Fitting a minibinder to a WXG100 helical surface

How do you cover a long strip of greasy side chains without stranding a charge in it or upsetting the polar residues along its edges? That is the problem posed by this WXG100 family type VII secretion target from Eubacteriales. Our binder has 94 residues in three helices.

Target sequence: MGKMEINPDKLYEASSRLSKLGAAIQQQITTLNEVGKGVEKGWKSSNSILFMEQIDVTKKNMDKLGSVTIDLAGKLQKIAQAAEETEKQNATLFGHGAGVAGGGSSGGGGASWASLN

Starting binder: DRDERKVERAERKLRRLERKAERNIDDSTLAEALELALEVLEYGDDMLKELKGLIKALKHEPKIAEIADKAFDNGEDKNDELREQIREVVEELR

Co-folded model of the target and the binder:
Amino acid sequence: MGKMEINPDKLYEASSRLSKLGAAIQQQITTLNEVGKGVEKGWKSSNSILFMEQIDVTKKNMDKLGSVTIDLAGKLQKIAQAAEETEKQNATLFGHGAGVAGGGSSGGGGASWASLN
Amino acid sequence: DRDERKVERAERKLRRLERKAERNIDDSTLAEALELALEVLEYGDDMLKELKGLIKALKHEPKIAEIADKAFDNGEDKNDELREQIREVVEELR
């Protein structure tokens, strides 16, 4: 729980955009599979072997990009979930009181955001 | 391969950002991650354009070239839309 105060909605939105990127990359891989099937059936020259190898390399590269993108999206979502869980724990500790950042909590001195972090 | 090295570099940068986000995440770190995502999208586009160029050299396979051209053009349009959406979030984080 080493994270600073951040709006969970920003984390969820960034995670959504990264997930959309992963889906776009997966669609490109699907397209490459379709082109590869066409080449295997219709192209009878030695150049087709070189082209198929390039398709396979490109698919592997795109799979790596999609995988790490989806991994980051998942991490951002889990961080947002942890931030919401911390907020729930704070509410329990203060017995339904408002958080220090919202002001009005018992014992708070009027500290600014800078001291929290 | 040059493309492989670029992808491996991007993978390392993304893994580093994952670690950084686990320790301390703020708007700047999130903007950095999304800017790297734009770079990743550009790498994918470049690799597809290279393959599109190879297909154009295959003059004796017009059916394959037509299918691939249509699919690659569709992908470019979708990537442009996503690029703008990511750019908008990056600007909001700054």

All structures here are computed, and the effect of each edit is inferred from those predictions rather than measured. Each step edits the incumbent, the best design so far. Edited residues are the binder's, and the residues they touch are the target's.

Problem: Step 1 combines p.Glu22Asp, p.Leu58Met and p.His60Asp. Glu22 forms a salt bridge with target Lys75, Leu58 rests on Trp43, and His60, in a loop, has no steady partner. Is predicted binding improved?

Solution: Yes, greatly, and this becomes the incumbent. Asp22 keeps the bridge and also packs against Lys75, Met58 reaches Asn47 as well as Trp43, and Asp60 has no steady partner either. Flexible methionine may fit better at the end of helix 2, though no edit is tested alone.

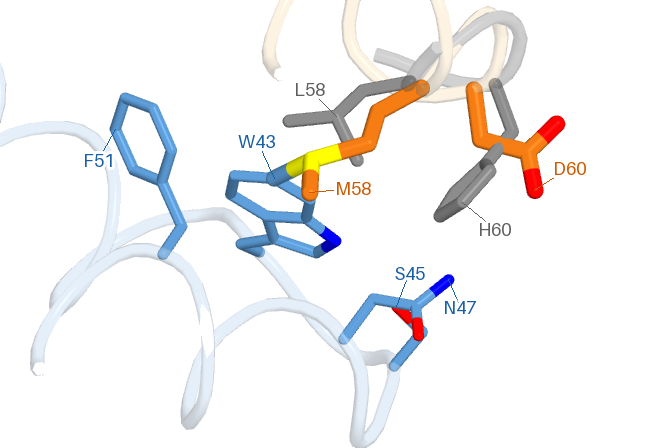
Edits p.Leu58Met and p.His60Asp near target Trp43, Ser45, Asn47 and Phe51, with old side chains gray, new ones orange and target residues blue. Here and below, any dashes link polar atoms that lie close in one sampled model; a bond that most other predictions lack is treated as absent in the text.

Problem: Step 2 makes p.Glu18Ile and p.Leu51Lys. Glu18 touches target Leu72 and Lys75, close to the like-charged Asp71. Leu51 sits against Phe51, Gln54, Ile55 and Thr58. How does the variant rank in predicted binding?

Solution: Below the incumbent. Ile18 packs against Asp71 and Leu72, while Lys51 hydrogen-bonds to Thr58 but loses Ile55. Putting a charge in a largely greasy patch probably costs more than that bond repays.

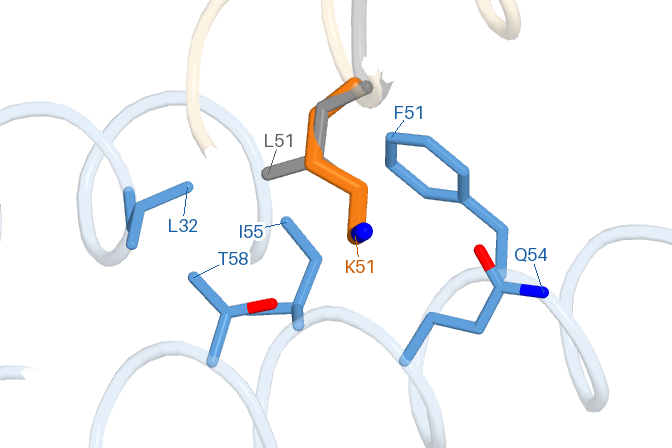
Edit p.Leu51Lys among target Leu32, Phe51, Gln54, Ile55 and Thr58.

Problem: Step 3 tries p.Ala37Leu and p.Leu48Met in helix 2. Ala37 grazes target Leu18 and Leu21, and Leu48 nestles among Gln28, Leu32 and Met62. Is the binder predicted to bind better?

Solution: No, far worse. The prediction cannot place it with confidence, so there are no new contacts to read. Position 37 may lack room, or position 48 may need leucine's shape.

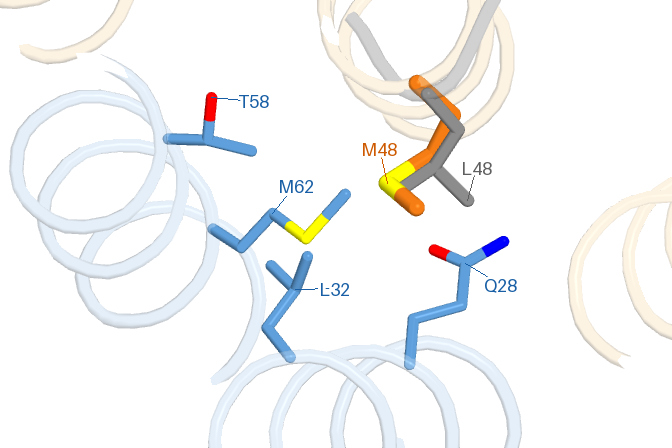
Edit p.Leu48Met, laid onto the earlier pose, with target Gln28, Leu32, Thr58 and Met62.

Problem: Step 4 pairs p.Tyr43Val with p.Leu82Ala. Tyr43 brushes target Leu65, and Leu82 in helix 3 lies on Lys20 and Leu21. If we were deciding whether to order it, should we expect better or worse binding?

Solution: Much worse, and no reliable pose emerges. Both edits remove hydrophobic bulk, which might support the binder's own fold as well as the interface.

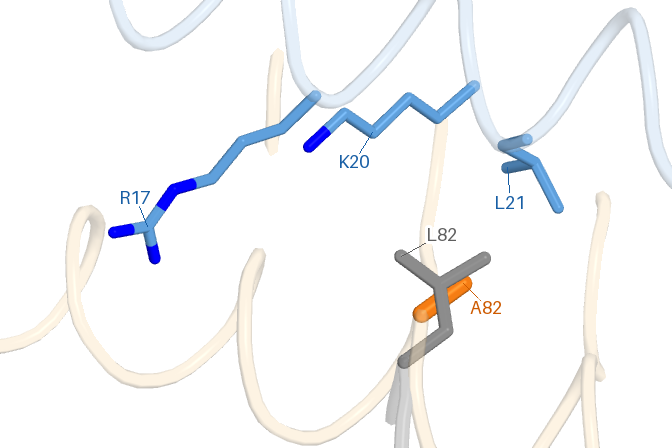
Edit p.Leu82Ala beside target Arg17, Lys20 and Leu21.

Problem: Step 5 brings p.Leu14Tyr and p.Met58Ala. Leu14 in helix 1 touches target Val68, and Met58 spans Trp43 and Asn47. Does predicted affinity fall?

Solution: Yes, sharply. Tyr14 adds Asp71 and Leu72, but binder Glu11 leaves Val68, and Ala58 retains only Trp43. The ring may disturb helix 1, while alanine seems too short to replace methionine.

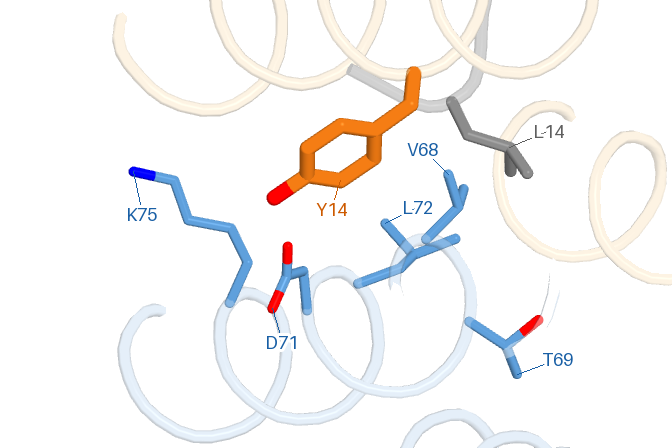
Edit p.Leu14Tyr with target Val68, Thr69, Asp71, Leu72 and Lys75.

Problem: Step 6 introduces p.Asp27Glu, p.Leu51Pro and p.Ala68Gly. Asp27 pairs with target Lys10, Leu51 occupies the patch around Phe51, and Ala68 meets Val35. Where does the variant stand in predicted binding?

Solution: Behind the incumbent. Glu27 keeps the salt bridge and adds Ile6, but Pro51 touches only Leu32 and Gln54, and Gly68 scarcely reaches Val35. Proline and glycine both tend to destabilize helices, which may compound the lost packing.

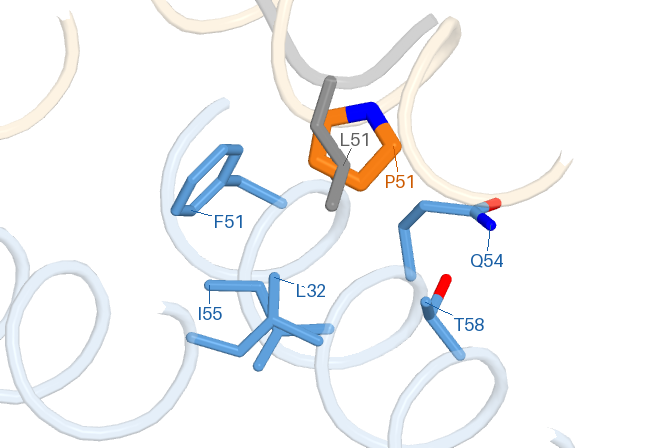
Edit p.Leu51Pro among target Leu32, Phe51, Gln54, Ile55 and Thr58.

Problem: Step 7 makes p.Leu41Phe and p.Gln85Asn. Leu41 leans on target Leu21, and Gln85 on Arg17. Do they improve predicted binding?

Solution: No, this is a large regression. Phe41 still meets Leu21, but binder Val40 loses it, and the shorter Asn85 hardly reaches Arg17. Crowding by the ring is possible, though these modest changes do not fully explain the drop.

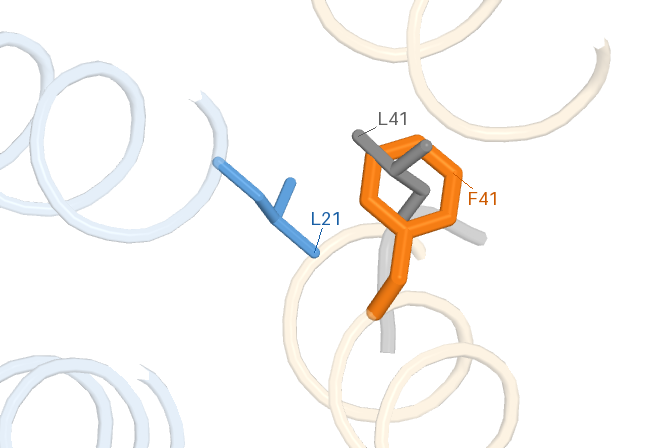
Edit p.Leu41Phe against target Leu21.

Problem: Step 8 combines p.Ile25Val, p.Met47Phe and p.Met58Leu. Ile25, in the first loop, touches target Leu11. Met47 lies on Thr58 and Asn61, and Met58 on Trp43 and Asn47. How does predicted binding rank?

Solution: Far below the incumbent. The pose shifts: Val25 makes only glancing contacts, Phe47 moves to Met62 and Leu65, and Leu58 turns to Val35, Val39 and Phe51. The unbranched methionines may suit the incumbent's alignment better than their replacements.

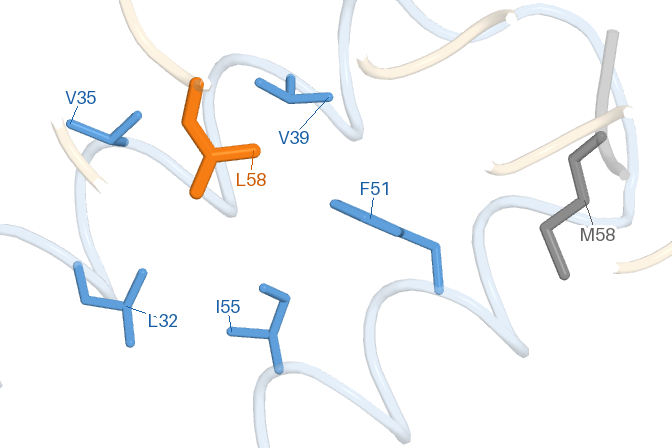
Edit p.Met58Leu, with the old binder laid onto the new pose, near target Leu32, Val35, Val39, Phe51 and Ile55.

Problem: Step 9 tries p.Glu18Tyr, p.Met47Leu and p.Glu50Asn. Glu18 lies by target Asp71, Leu72 and Lys75, Met47 covers Thr58 and Asn61, and Glu50 skims Gln54. Is modelled binding better?

Solution: No, much worse, and the pose moves. Tyr18 holds only Lys75, Leu47 trades Thr58 for Met62 and Leu65, and Asn50 has no steady partner. Binder Asp22 loses its bridge to Lys75. Again, replacing Met47 accompanies a shift, hinting that it helps seat helix 2.

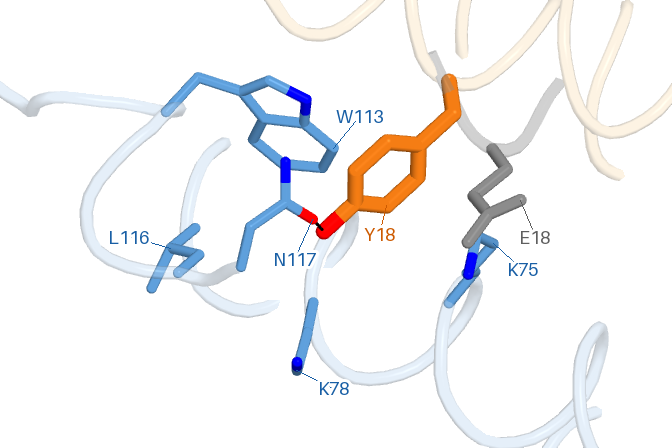
Edit p.Glu18Tyr, with the old binder laid onto the new pose, near target Lys75, Lys78, Trp113, Leu116 and Asn117.

Problem: Step 10 offers p.Asp3Gln, p.Leu34Met and p.Val40Phe. Asp3 just reaches target Asn61, Leu34 covers Ala14 and Leu18, and Val40 touches Leu21 and Leu65. Going by predicted binding, would we order it over the incumbent?

Solution: No, binding is expected to drop. Gln3 hydrogen-bonds to Asn61, Met34 swaps Leu18 for Arg17, and Phe40 swaps Leu21 for Val68. The ring may be too large for valine's slot, but the contacts single out no cause.

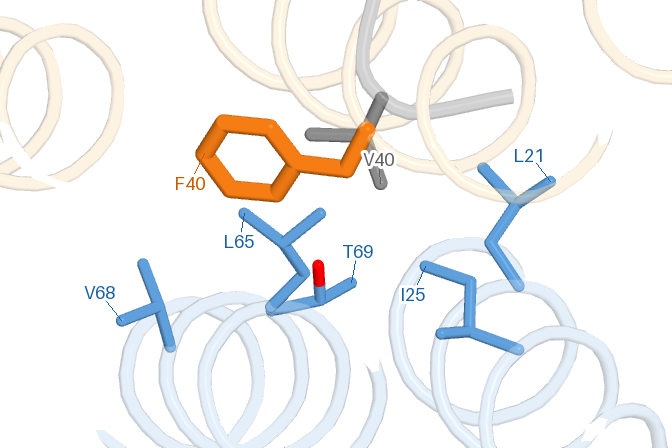
Edit p.Val40Phe with target Leu21, Ile25, Leu65, Val68 and Thr69.

Problem: Step 11 makes p.Glu11Val, p.Ala33Met and p.Ile55Tyr. Glu11 touches target Val68, Ala33 grazes Leu18 and Leu72, and Ile55 meets Phe51. Is predicted affinity reduced?

Solution: Yes, it seems to decrease. Val11 keeps Val68, Met33 packs against Leu72 and Leu76, and Tyr55 adds Trp43. These contacts look favorable and leave the loss unexplained.

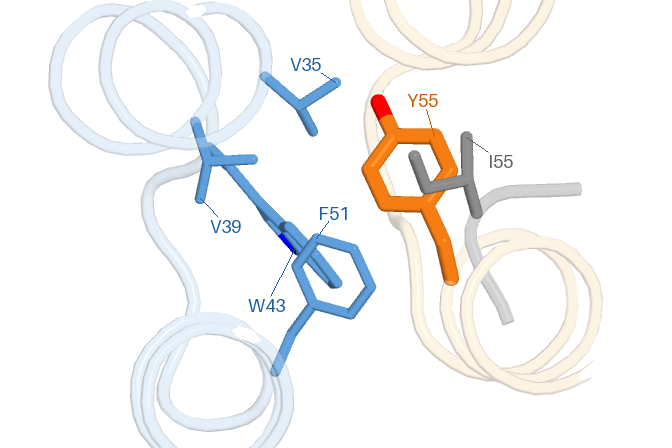
Edit p.Ile55Tyr with target Val35, Val39, Trp43 and Phe51.

Problem: Step 12 pairs p.Glu18Val with p.Leu48Arg. Glu18 sits by target Asp71, Leu72 and Lys75, and Leu48 among Gln28, Leu32 and Met62. Where does predicted binding stand?

Solution: Far behind the incumbent, with no trustworthy pose. Burying arginine beside leucine and methionine is a likely cost. Both replacements of Leu48 accompany an uncertain pose, suggesting that shape matters as well as charge.

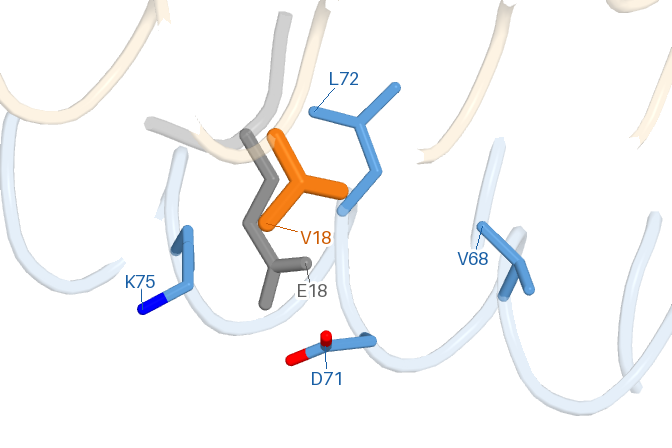
Edit p.Glu18Val near target Val68, Asp71, Leu72 and Lys75.

Problem: Step 13 brings p.Ile25Thr and p.Leu34Tyr. Ile25 touches target Leu11, and Leu34 covers Ala14 and Leu18. Is predicted binding improved?

Solution: Yes, clearly, and this is the new incumbent. Thr25 packs against Met4, Leu11 and Ile79, and its backbone hydrogen-bonds to that of Lys3. Tyr34 lies on Ala14 and Arg17, while binder Leu17 and Ala33 gain Leu72. Threonine's polarity may help the loop settle, since similarly sized valine appears in a losing variant. Met34 reaches Arg17 in step 10 too, so that contact alone is no explanation.

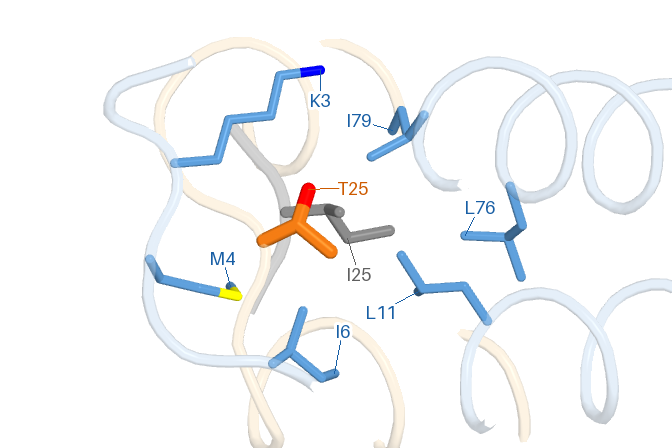
Edit p.Ile25Thr with target Lys3, Met4, Ile6, Leu11, Leu76 and Ile79.

Problem: Step 14 combines p.Leu36Phe, p.Gln85Ser and p.Ile86Leu. Leu36 rests on target Val68, Gln85 now only brushes Arg17, and Ile86 has no steady partner. How does predicted binding rank?

Solution: Below the incumbent. Phe36 adds Leu72, Ser85 hydrogen-bonds to Arg17, and Leu86 packs against that arginine. However, binder Ala33 loses Leu72, Phe72 loses Phe51, and Asn79 loses its hydrogen bond to Gln28. The local gains may come at the expense of fit elsewhere.

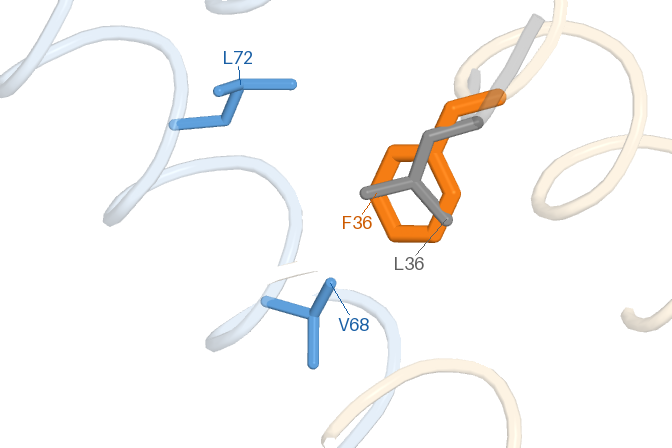
Edit p.Leu36Phe beside target Val68 and Leu72.

Problem: Step 15 edits helix 3 with p.Ala68Arg, p.Phe72Tyr and p.Leu82Ile. Ala68 skims target Val35, Phe72 sits among Leu32, Val35 and Phe51, and Leu82 touches Leu21. Is the variant predicted to bind better?

Solution: No, about the same, and the incumbent stays. The pose is different: Arg68 grazes Val39, and neither Tyr72 nor Ile82 has a steady partner. The tie may reflect another way of docking, so it says little about tolerance in the incumbent's pose.

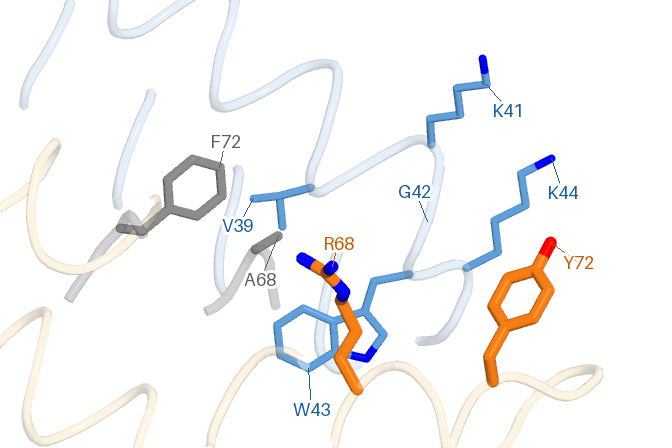
Edits p.Phe72Tyr and p.Ala68Arg, with the old binder laid onto the new pose, near target Val39, Lys41, Gly42, Trp43 and Lys44.

Problem: Step 16 makes p.Leu30Ala, p.Leu41Phe and p.Glu61Asp. Leu30 covers target Ile6, Lys10 and Ala14, Leu41 meets Leu21, and Glu61 rests on Trp43. Would ordering this variant be expected to give better or worse binding?

Solution: Far worse. In a shifted pose, Ala30 makes only faint contacts and Asp61 loses Trp43. Phe41 spreads across Leu21, Ala24, Ile25 and Gln28, also making a backbone hydrogen bond with Gln28. Those gains apparently cannot offset shortened side chains at both ends of the interface.

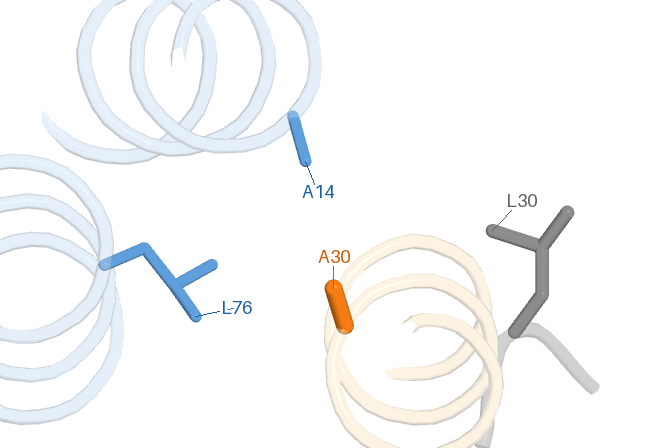
Edit p.Leu30Ala, with the old binder laid onto the new pose, near target Ala14 and Leu76.

Problem: Step 17 tries p.Leu14Tyr, p.Arg23Gln and p.Ala37Val. Leu14 touches target Val68 and Leu72, Arg23 brushes Gly2 and Lys3, and Ala37 grazes Leu18 and Leu21. Does predicted affinity decrease?

Solution: Yes, steeply. Tyr14 adds Asp71, Gln23 has no steady partner, and Val37 presses against Leu18, Leu21 and Thr69. Binder Thr25 loses Ile79 and Leu36 loses Val68. Extra bulk may wedge the surfaces apart, consistent with steps 3 and 5.

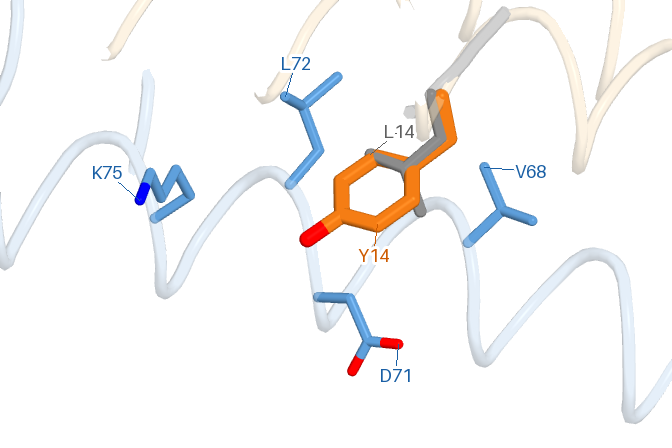
Edit p.Leu14Tyr with target Val68, Asp71, Leu72 and Lys75.

The best design comes from step 13 and carries p.Glu22Asp, p.Ile25Thr, p.Leu34Tyr, p.Leu58Met and p.His60Asp. It has a confident modelled interface and is predicted to bind far better than the start. Here Asp60 does engage the target, touching Trp43 and hydrogen-bonding to Ser45 and Asn47.

Final binder: DRDERKVERAERKLRRLERKADRNTDDSTLAEAYELALEVLEYGDDMLKELKGLIKAMKDEPKIAEIADKAFDNGEDKNDELREQIREVVEELR

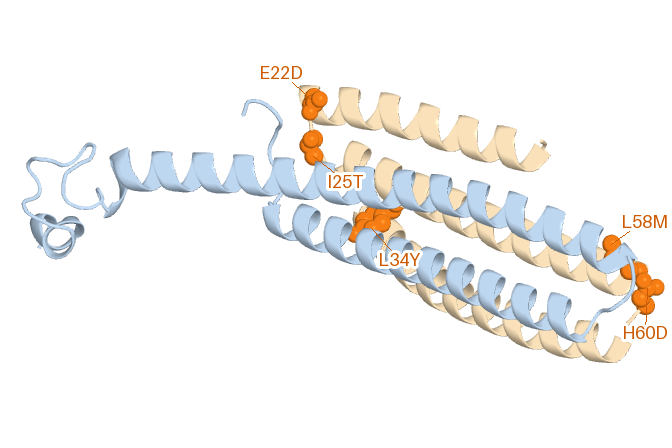
The final complex, with the target pale blue, the binder pale orange and side chains that differ from the start as orange spheres.

What does this target want? Since edits come in groups, each position's role is an inference. The predictions favor medium-sized hydrophobic side chains along binder helix 2: Leu30 against target Ile6 and Ala14, Val40 and Leu41 against Leu21, Met47 and Leu48 against Met62, and Leu51 and Ile55 against Phe51. Alongside them, binder Leu14 covers target Val68 and Leu72, and Phe72 covers Leu32, Val35 and Phe51.

At the edges, they favor binder Thr25 near the target's N terminus, Tyr34 beside Arg17, Met58 and Asp60 around Trp43, and the acidic Asp22 and Asp27 opposite Lys75 and Lys10. They argue against charges at binder positions 48 and 51, helix-breaking residues, trimming Leu30 or Met58 to alanine, enlarging Ala37, and aromatic rings at 14, 36, 40 or 41, where any added contact tends to come with a loss elsewhere.